User: An exposed phenylalanine stands out on the helical face of my target, large ribosomal subunit protein uL18 from Blochmanniella floridana.

The target sequence is: MNKKLLRARRALKLRKKLYLLGSVRLVVYRSLRHMYAQIVSEDNCNVLVAASTTEKLIASKLRVTGNKEAAAVVGQVIAERAFKKGIVHVSFDRSGFKYHGRVQILAEYARQFGLKF

The starting nanobody is: QVQLQESGGGLVQPGGSLRLSCAASGFTDDNFYLNWVRQAPEKGLEWVSAIKVDDGRKYYKDSVKGRFTVSRDNAKNTLYLQMNSLKPEDAAQYYCAKGYYAYPFGLEYRGQGTQVTVSS

In silico complex, binder last:
Amino acid sequence: MNKKLLRARRALKLRKKLYLLGSVRLVVYRSLRHMYAQIVSEDNCNVLVAASTTEKLIASKLRVTGNKEAAAVVGQVIAERAFKKGIVHVSFDRSGFKYHGRVQILAEYARQFGLKF
Amino acid sequence: QVQLQESGGGLVQPGGSLRLSCAASGFTDDNFYLNWVRQAPEKGLEWVSAIKVDDGRKYYKDSVKGRFTVSRDNAKNTLYLQMNSLKPEDAAQYYCAKGYYAYPFGLEYRGQGTQVTVSS
Repeated sequence: MNKKLLRARRALKLRKKLYLLGSVRLVVYRSLRHMYAQIVSEDNCNVLVAASTTEKLIASKLRVTGNKEAAAVVGQVIAERAFKKGIVHVSFDRSGFKYHGRVQILAEYARQFGLKF
Repeated sequence: QVQLQESGGGLVQPGGSLRLSCAASGFTDDNFYLNWVRQAPEKGLEWVSAIKVDDGRKYYKDSVKGRFTVSRDNAKNTLYLQMNSLKPEDAAQYYCAKGYYAYPFGLEYRGQGTQVTVSS
């Protein structure tokens, strides 16, 4: 394979990554007591969809707002709300948290309820 | 009063199929999920599948996608779970459940369950 073809392949790979980085993002955040999810526009200017355990409708159905159960509910709700807005494909932004525990559970339920990332 | 009754469990060999049924009555609206959840011995409840009653959208745990199909007969108010390609890890007591969310710990109502056993 010649150098010109290898450079072209690298350019396409970089272009694809930049496209994905510019896509709509599912942003998650966790605190000791709460779980939050937002879907934000490509330019970060608009929150398109949000769900969190600070909402009364969500909190009233949970015993605790900061555990894996709460993360599962937030993941389900953000995916359902995204579906109603026609949002299916997102990039996952874990806000510097490790992909395990509550963050992982939220992501798993979001995927199971229709988000692709 | 909401009533849920499961049936259709039994013993099957690995790779076999079963169809579970849930007679579901007493609902006053349609803004909720009907769920299949399961509990293996000495394990907690595990969410398996759901259907949103108002729009008919269906949801599955990743480990059962392609093998299980949830459906509902609106005329008979019956929820079904078609389980194909059954594996030993699918053996559990299966429950039909109503809730605002498809999460096993926040369910408002569930039935008594039906046993599914998968043995080699």

How do they meet?

Expert: Every structure and outcome here reflects a prediction, not a laboratory measurement. Numbering runs sequentially along each chain, without an antibody scheme.

That phenylalanine, target Phe113, touches binder Tyr33 in CDR1, framework Trp47, Tyr59 in CDR2 and Ala102 in CDR3. The binder's CDR3 also lays aromatic side chains across target Lys61, Glu69, Val73, Gln76 and Val77. Each step is compared with the incumbent, the best design so far.

User: Should binder mutation Arg57→Trp bind worse than the start?

Expert: Yes, it is predicted to bind worse, so the start stays. Arg57 in CDR2 rests against target Phe83. Tryptophan might seem a natural partner for that ring, but the variant has no reliable placement, leaving the cause unclear.

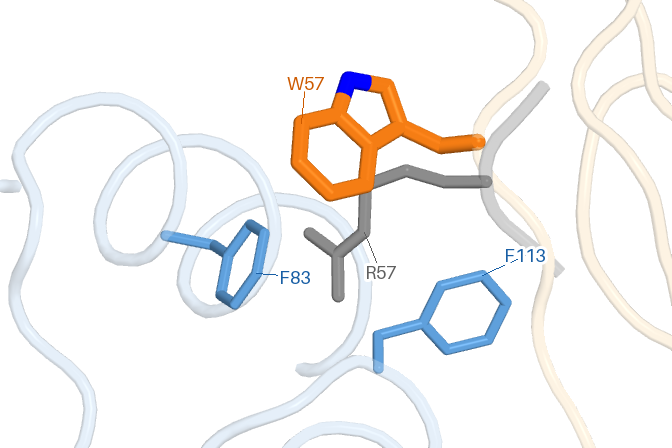
Arg57→Trp is shown with the old side chain gray, the new one orange, and target Phe83 and Phe113 blue. Throughout, dashed lines are the polar contacts of just the one model drawn; the text counts only contacts that most of the models share.

User: Would you keep Tyr100→Lys/Tyr103→Gly or drop it?

Expert: Drop it; predicted binding suffers. In CDR3, Tyr100 touches target Lys61, while Tyr103 covers target Glu69 and Val73. The variant's pose is uncertain. Lysine may bring like charges together and glycine may leave a gap, but this step cannot separate the two.

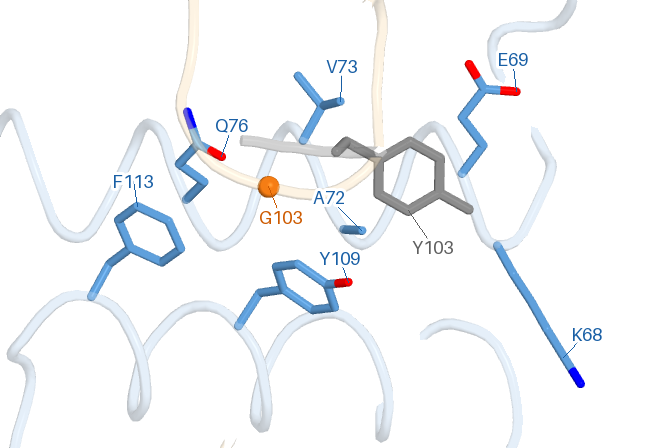
Tyr103→Gly is overlaid on the earlier pose, near target Glu69, Ala72 and Val73.

User: Is Tyr101→Arg a downgrade from the incumbent?

Expert: Yes, a predicted downgrade. Tyr101 in CDR3 lies against target Lys61, Val73, Gln76 and Val77, and no dependable pose emerges with arginine. A positive charge plausibly suits neither the valines nor the lysine.

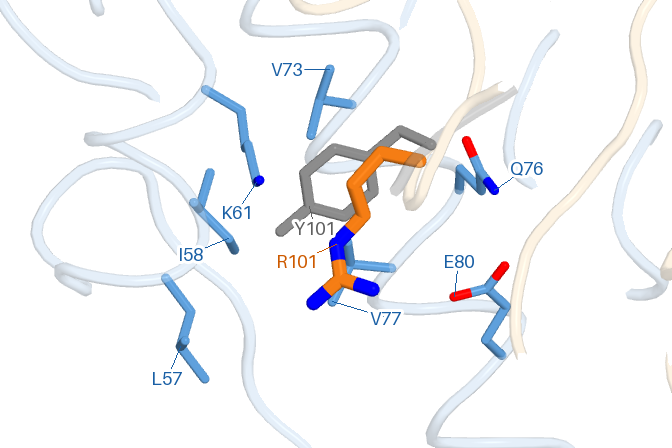
Tyr101→Arg appears among target Lys61, Val73, Gln76 and Val77.

User: True or false: Tyr103→Val changes binding very little.

Expert: False; predicted binding improves greatly, and this becomes the incumbent. Valine keeps the contacts with target Glu69 and Val73. Binder Tyr100 also gains a backbone hydrogen bond to target Gln76, and binder Phe105 reaches target Lys61 and Leu62. The smaller side chain may let the whole loop settle better.

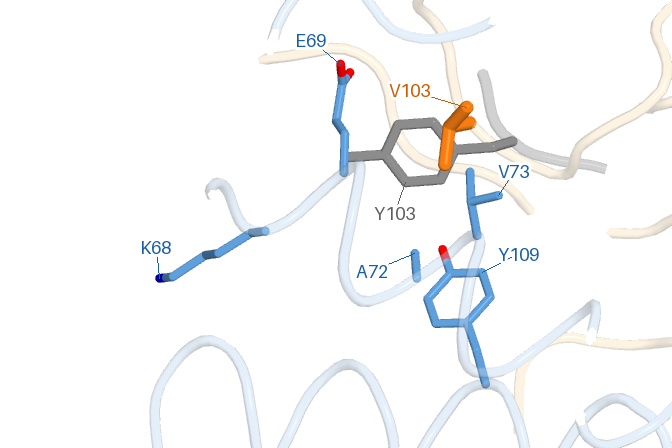
Tyr103→Val sits beside target Glu69, Ala72, Val73 and Tyr109.

User: With Val103 in place, would I regret ordering Arg57→Trp?

Expert: Probably; modelled binding gets much worse. The incumbent's arginine meets target Phe83, while the tryptophan variant again cannot be placed with confidence. The change in CDR3 does not rescue this mutation.

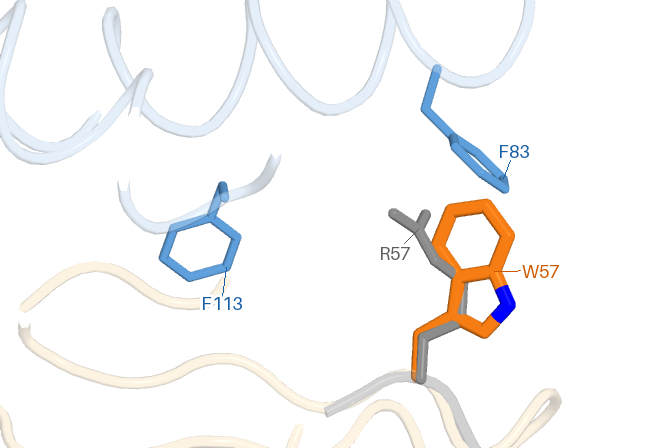
Arg57→Trp is laid onto the earlier pose beside target Phe83 and Phe113.

User: Should Pro104→Arg bind worse than the incumbent?

Expert: Yes, far worse in the prediction. This CDR3 proline only grazes target Glu69, and arginine only grazes target Tyr109. Some contacts appear elsewhere, including binder Val103 against Tyr109, but binder Trp47 loses target Tyr109 and Phe113, and binder Asp62 loses its backbone hydrogen bond to target Gln112. Proline may matter mainly by shaping the loop.

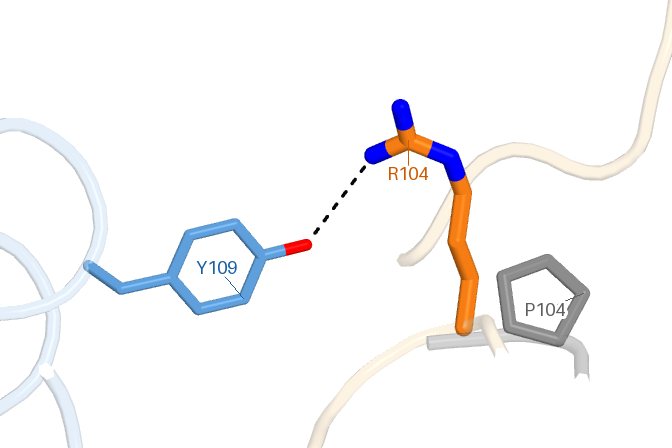
Pro104→Arg is shown near target Tyr109, with the old binder laid onto the new pose.

User: Keep or drop Tyr101→Trp?

Expert: Drop it; computed binding suffers badly. Tyrosine fits against target Lys61, Val73, Gln76 and Val77, whereas tryptophan yields no trustworthy pose. Aromatic character seems insufficient, and the larger ring may not fit.

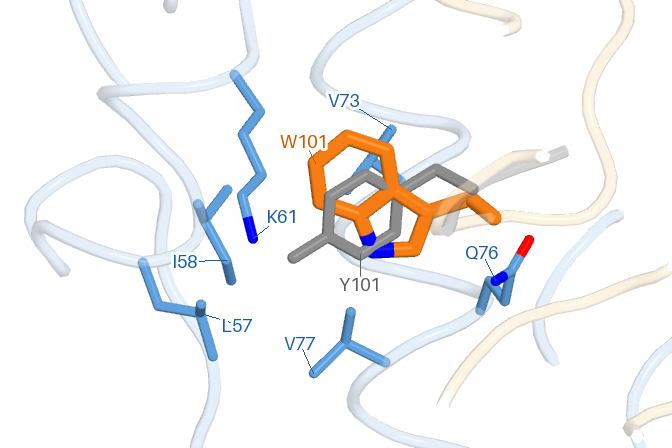
Tyr101→Trp faces target Leu57, Ile58, Lys61, Val73 and Val77.

User: Does Tyr101→Trp/Pro104→Tyr count as a downgrade?

Expert: Yes, a large predicted downgrade. It replaces both the tyrosine on the target's valines and the proline near target Glu69, and the resulting placement is unreliable. Nothing suggests that Tyr104 compensates for the tryptophan.

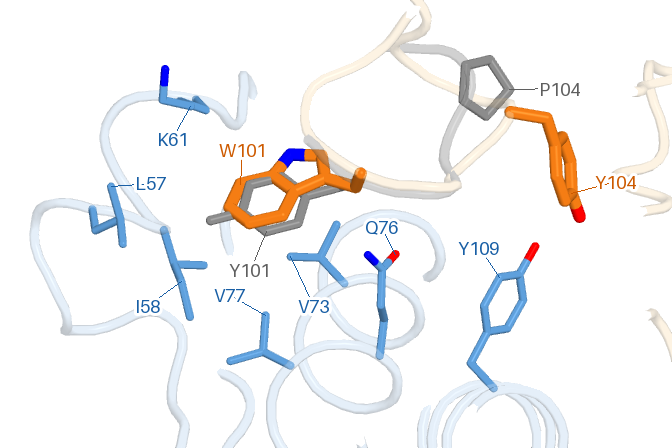
Tyr101→Trp/Pro104→Tyr is drawn with target Lys61, Val73, Val77 and Tyr109.

User: True or false: Lys58→Ile/Gly106→Glu makes little difference.

Expert: False; predicted binding improves, and both mutations join Val103 in the incumbent. Binder position 58, in CDR2, has no consistent target contact before or after. In CDR3, Gly106 scarcely reaches target Lys61, while glutamate packs against it, plausibly helped by their opposite charges. Binder Tyr59 also gains contact with target Gln112. Since the mutations arrive together, neither gets sole credit.

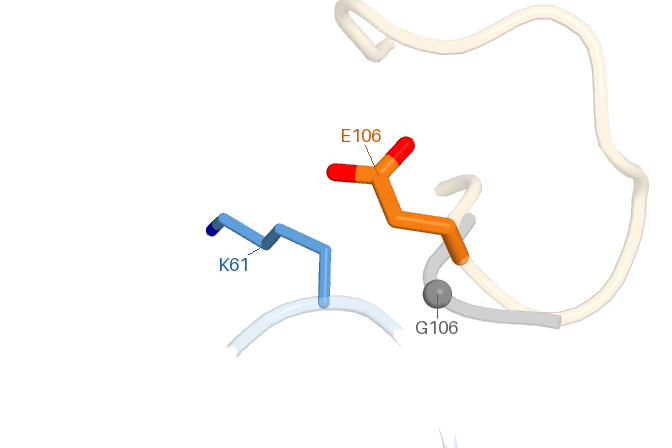
Gly106→Glu is shown next to target Lys61.

User: Would I regret ordering Tyr33→Thr/Tyr101→Trp?

Expert: Probably; expected binding falls sharply. Binder Tyr33 hydrogen-bonds to target Glu80 and rests on it and Phe113, while binder Tyr101 covers target Lys61, Val73 and Val77. The variant has no convincing pose. Trp101 already fares badly alone, so threonine's share is unknown.

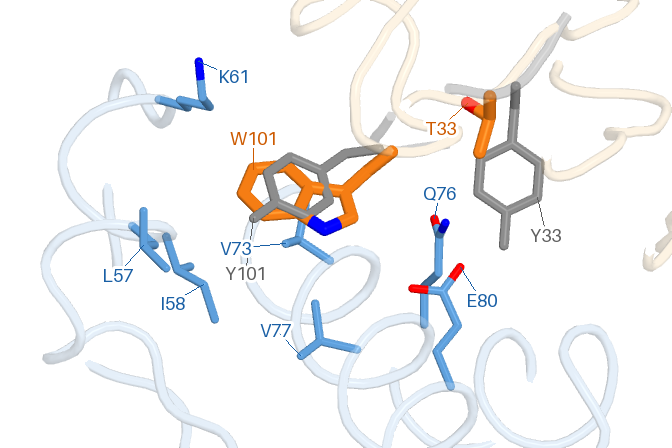
Tyr33→Thr/Tyr101→Trp appears with target Lys61, Val73, Val77 and Glu80.

User: Should Tyr100→Lys/Phe105→Gly bind worse than the incumbent?

Expert: No, it is predicted to bind about the same, so the incumbent stays. Lys100 retains the backbone hydrogen bond to target Gln76, which plausibly needs no particular side chain. Phe105 in CDR3 lies on target Leu62, Arg63 and Glu69, whereas glycine merely brushes Glu69. The contacts do not explain why losing that ring costs so little.

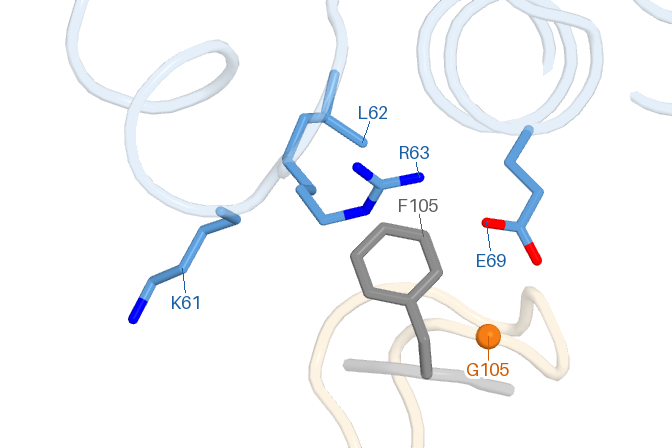
Phe105→Gly is shown by target Lys61, Leu62, Arg63 and Glu69.

User: Would you keep Tyr100→Asp/Val103→Tyr?

Expert: Drop it; predicted binding suffers greatly. Asp100 trades the backbone bond to target Gln76 for a salt bridge with target Lys61. Tyr103 keeps target Glu69 but meets Ala72 and Tyr109 instead of Val73. Binder Tyr59 loses target Gln112, and binder Ala102 loses target Tyr109. This agrees with the earlier preference for valine, though aspartate may contribute.

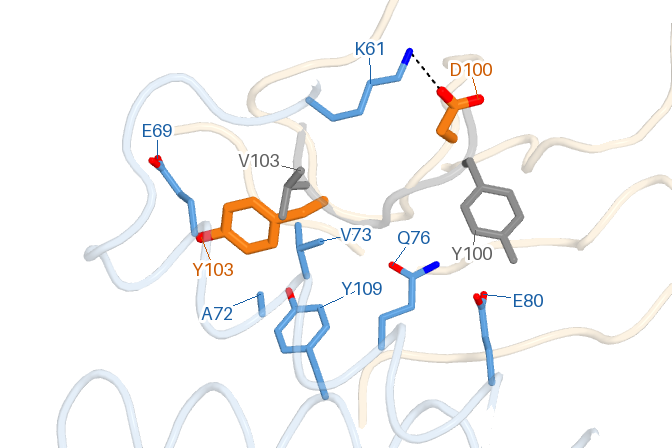
Tyr100→Asp/Val103→Tyr is drawn with target Lys61, Glu69, Ala72, Gln76 and Tyr109.

User: Is Tyr33→Lys a downgrade?

Expert: Yes, a downgrade in modelled binding. Lysine replaces tyrosine's hydrogen bond to target Glu80 with a salt bridge and still touches target Phe113, but binder Tyr59 loses target Gln112. Charge pairing apparently cannot replace a ring that offers both a broad surface and a hydroxyl.

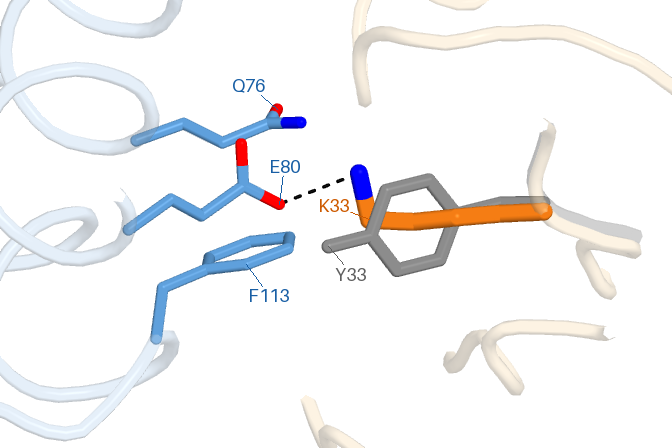
Tyr33→Lys lies near target Gln76, Glu80 and Phe113.

User: True or false: Tyr101→Leu hardly changes binding.

Expert: False; predicted binding deteriorates severely. Leucine holds target Lys61 and Val73 but misses Val77, and binder Ala102 loses target Tyr109. A new salt bridge from binder Glu106 to target Lys61 does not make up the difference. With arginine and tryptophan also disfavored, this site seems to want tyrosine's particular reach and shape.

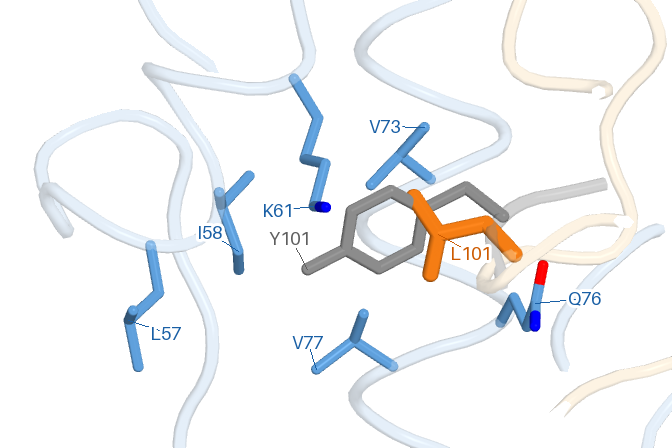
Tyr101→Leu is shown among target Lys61, Val73, Gln76 and Val77.

User: Is Tyr33→Ile/Glu106→Asp an order I'd regret?

Expert: Probably; computed binding gets much worse. Ile33 gives up target Glu80 and Phe113 and only skims Gln76, while the shorter Asp106 hardly reaches target Lys61. Other losses include the backbone bond from binder Tyr100 to target Gln76. Both replacements may be too short, but their effects are not separated.

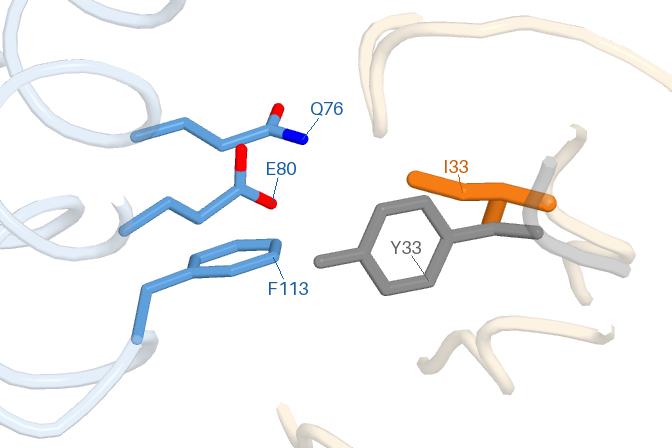
Tyr33→Ile appears beside target Gln76, Glu80 and Phe113.

User: Should Asp30→Asn/Glu106→Leu bind worse than the incumbent?

Expert: No, about the same by prediction, and it is not carried forward. Position 30 in CDR1 makes no lasting target contact either way. Leu106 exchanges packing on target Lys61 for light touches on Lys61, Leu62 and Val73. Binder Ala102 gains a backbone hydrogen bond to target Tyr109, while some packing on Tyr109 and Val73 disappears. A negative charge at 106 therefore seems dispensable.

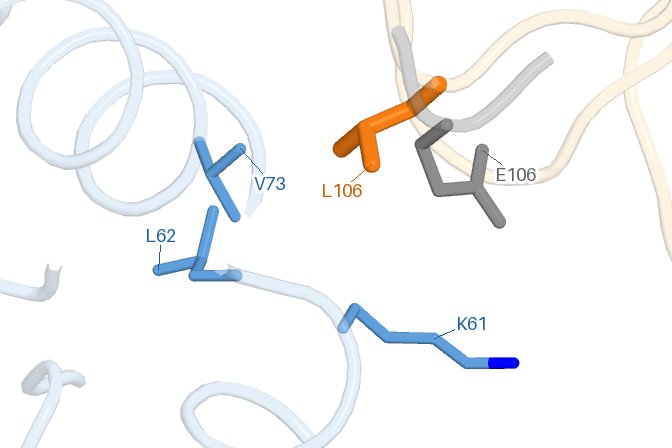
Glu106→Leu is drawn near target Lys61, Leu62 and Val73.

User: Keep or drop Val103→Gly/Glu106→Ile?

Expert: Drop it; predicted binding suffers heavily. Glycine loses valine's hold on target Glu69 and Val73 and just brushes Tyr109. Position 106 shifts from target Lys61 to Leu62 and Glu69, and binder Tyr100 loses its backbone bond to target Gln76. A gap at 103 would fit both variants with glycine there, although neither isolates it.

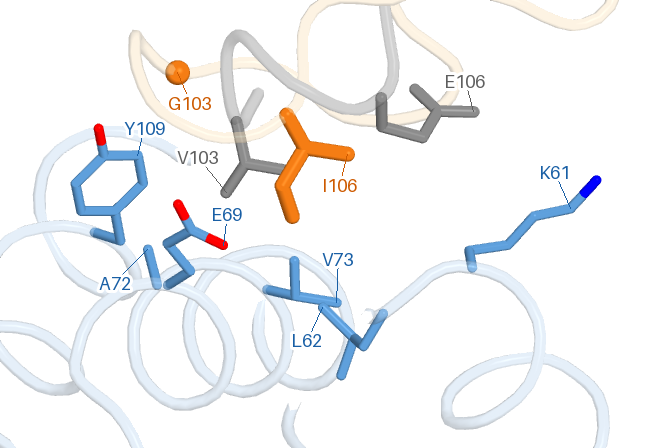
Val103→Gly/Glu106→Ile is shown with target Lys61, Leu62, Glu69, Val73 and Tyr109.

User: Which design comes out best, and what does this target want?

Expert: The best carries Lys58→Ile/Tyr103→Val/Gly106→Glu. It is predicted to bind far better than the start, with moderate confidence in its interface.

Its sequence is: QVQLQESGGGLVQPGGSLRLSCAASGFTDDNFYLNWVRQAPEKGLEWVSAIKVDDGRIYYKDSVKGRFTVSRDNAKNTLYLQMNSLKPEDAAQYYCAKGYYAVPFELEYRGQGTQVTVSS

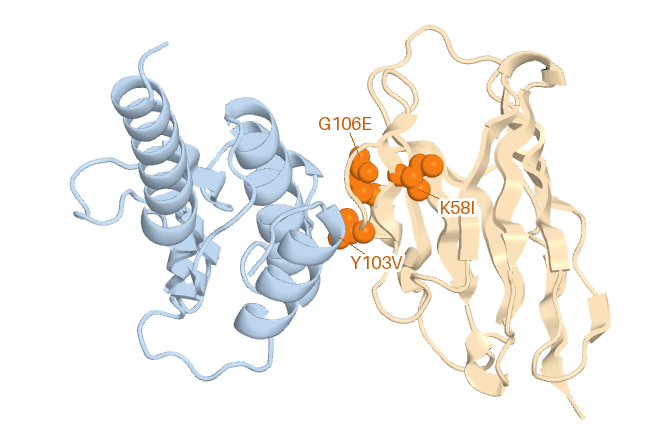
The whole complex shows the target in pale blue and the binder in pale orange, with Ile58, Val103 and Glu106 as orange spheres.

The predictions favor surrounding target Phe113 with binder Tyr33, Trp47, Tyr59 and Ala102, with Tyr33 also hydrogen-bonding to target Glu80. Of these, only position 33 is varied, so the others rest on contacts alone. In CDR3, they favor tyrosine at 101 across target Lys61, Val73 and Val77, compact valine at 103 against target Glu69 and Val73, proline at 104, and backbone hydrogen bonds from 100 and 102 to target Gln76.

Binder positions 100, 105 and 106 look more tolerant, though only paired mutations support that. Glutamate at 106 suits target Lys61, but a variant with leucine there fares similarly.

The predictions argue against tryptophan at binder position 57, replacing Tyr33, Tyr101 or Pro104, and either tyrosine or, less certainly, glycine at 103. On this surface, they favor a well-fitting side chain over extra bulk or a new salt bridge.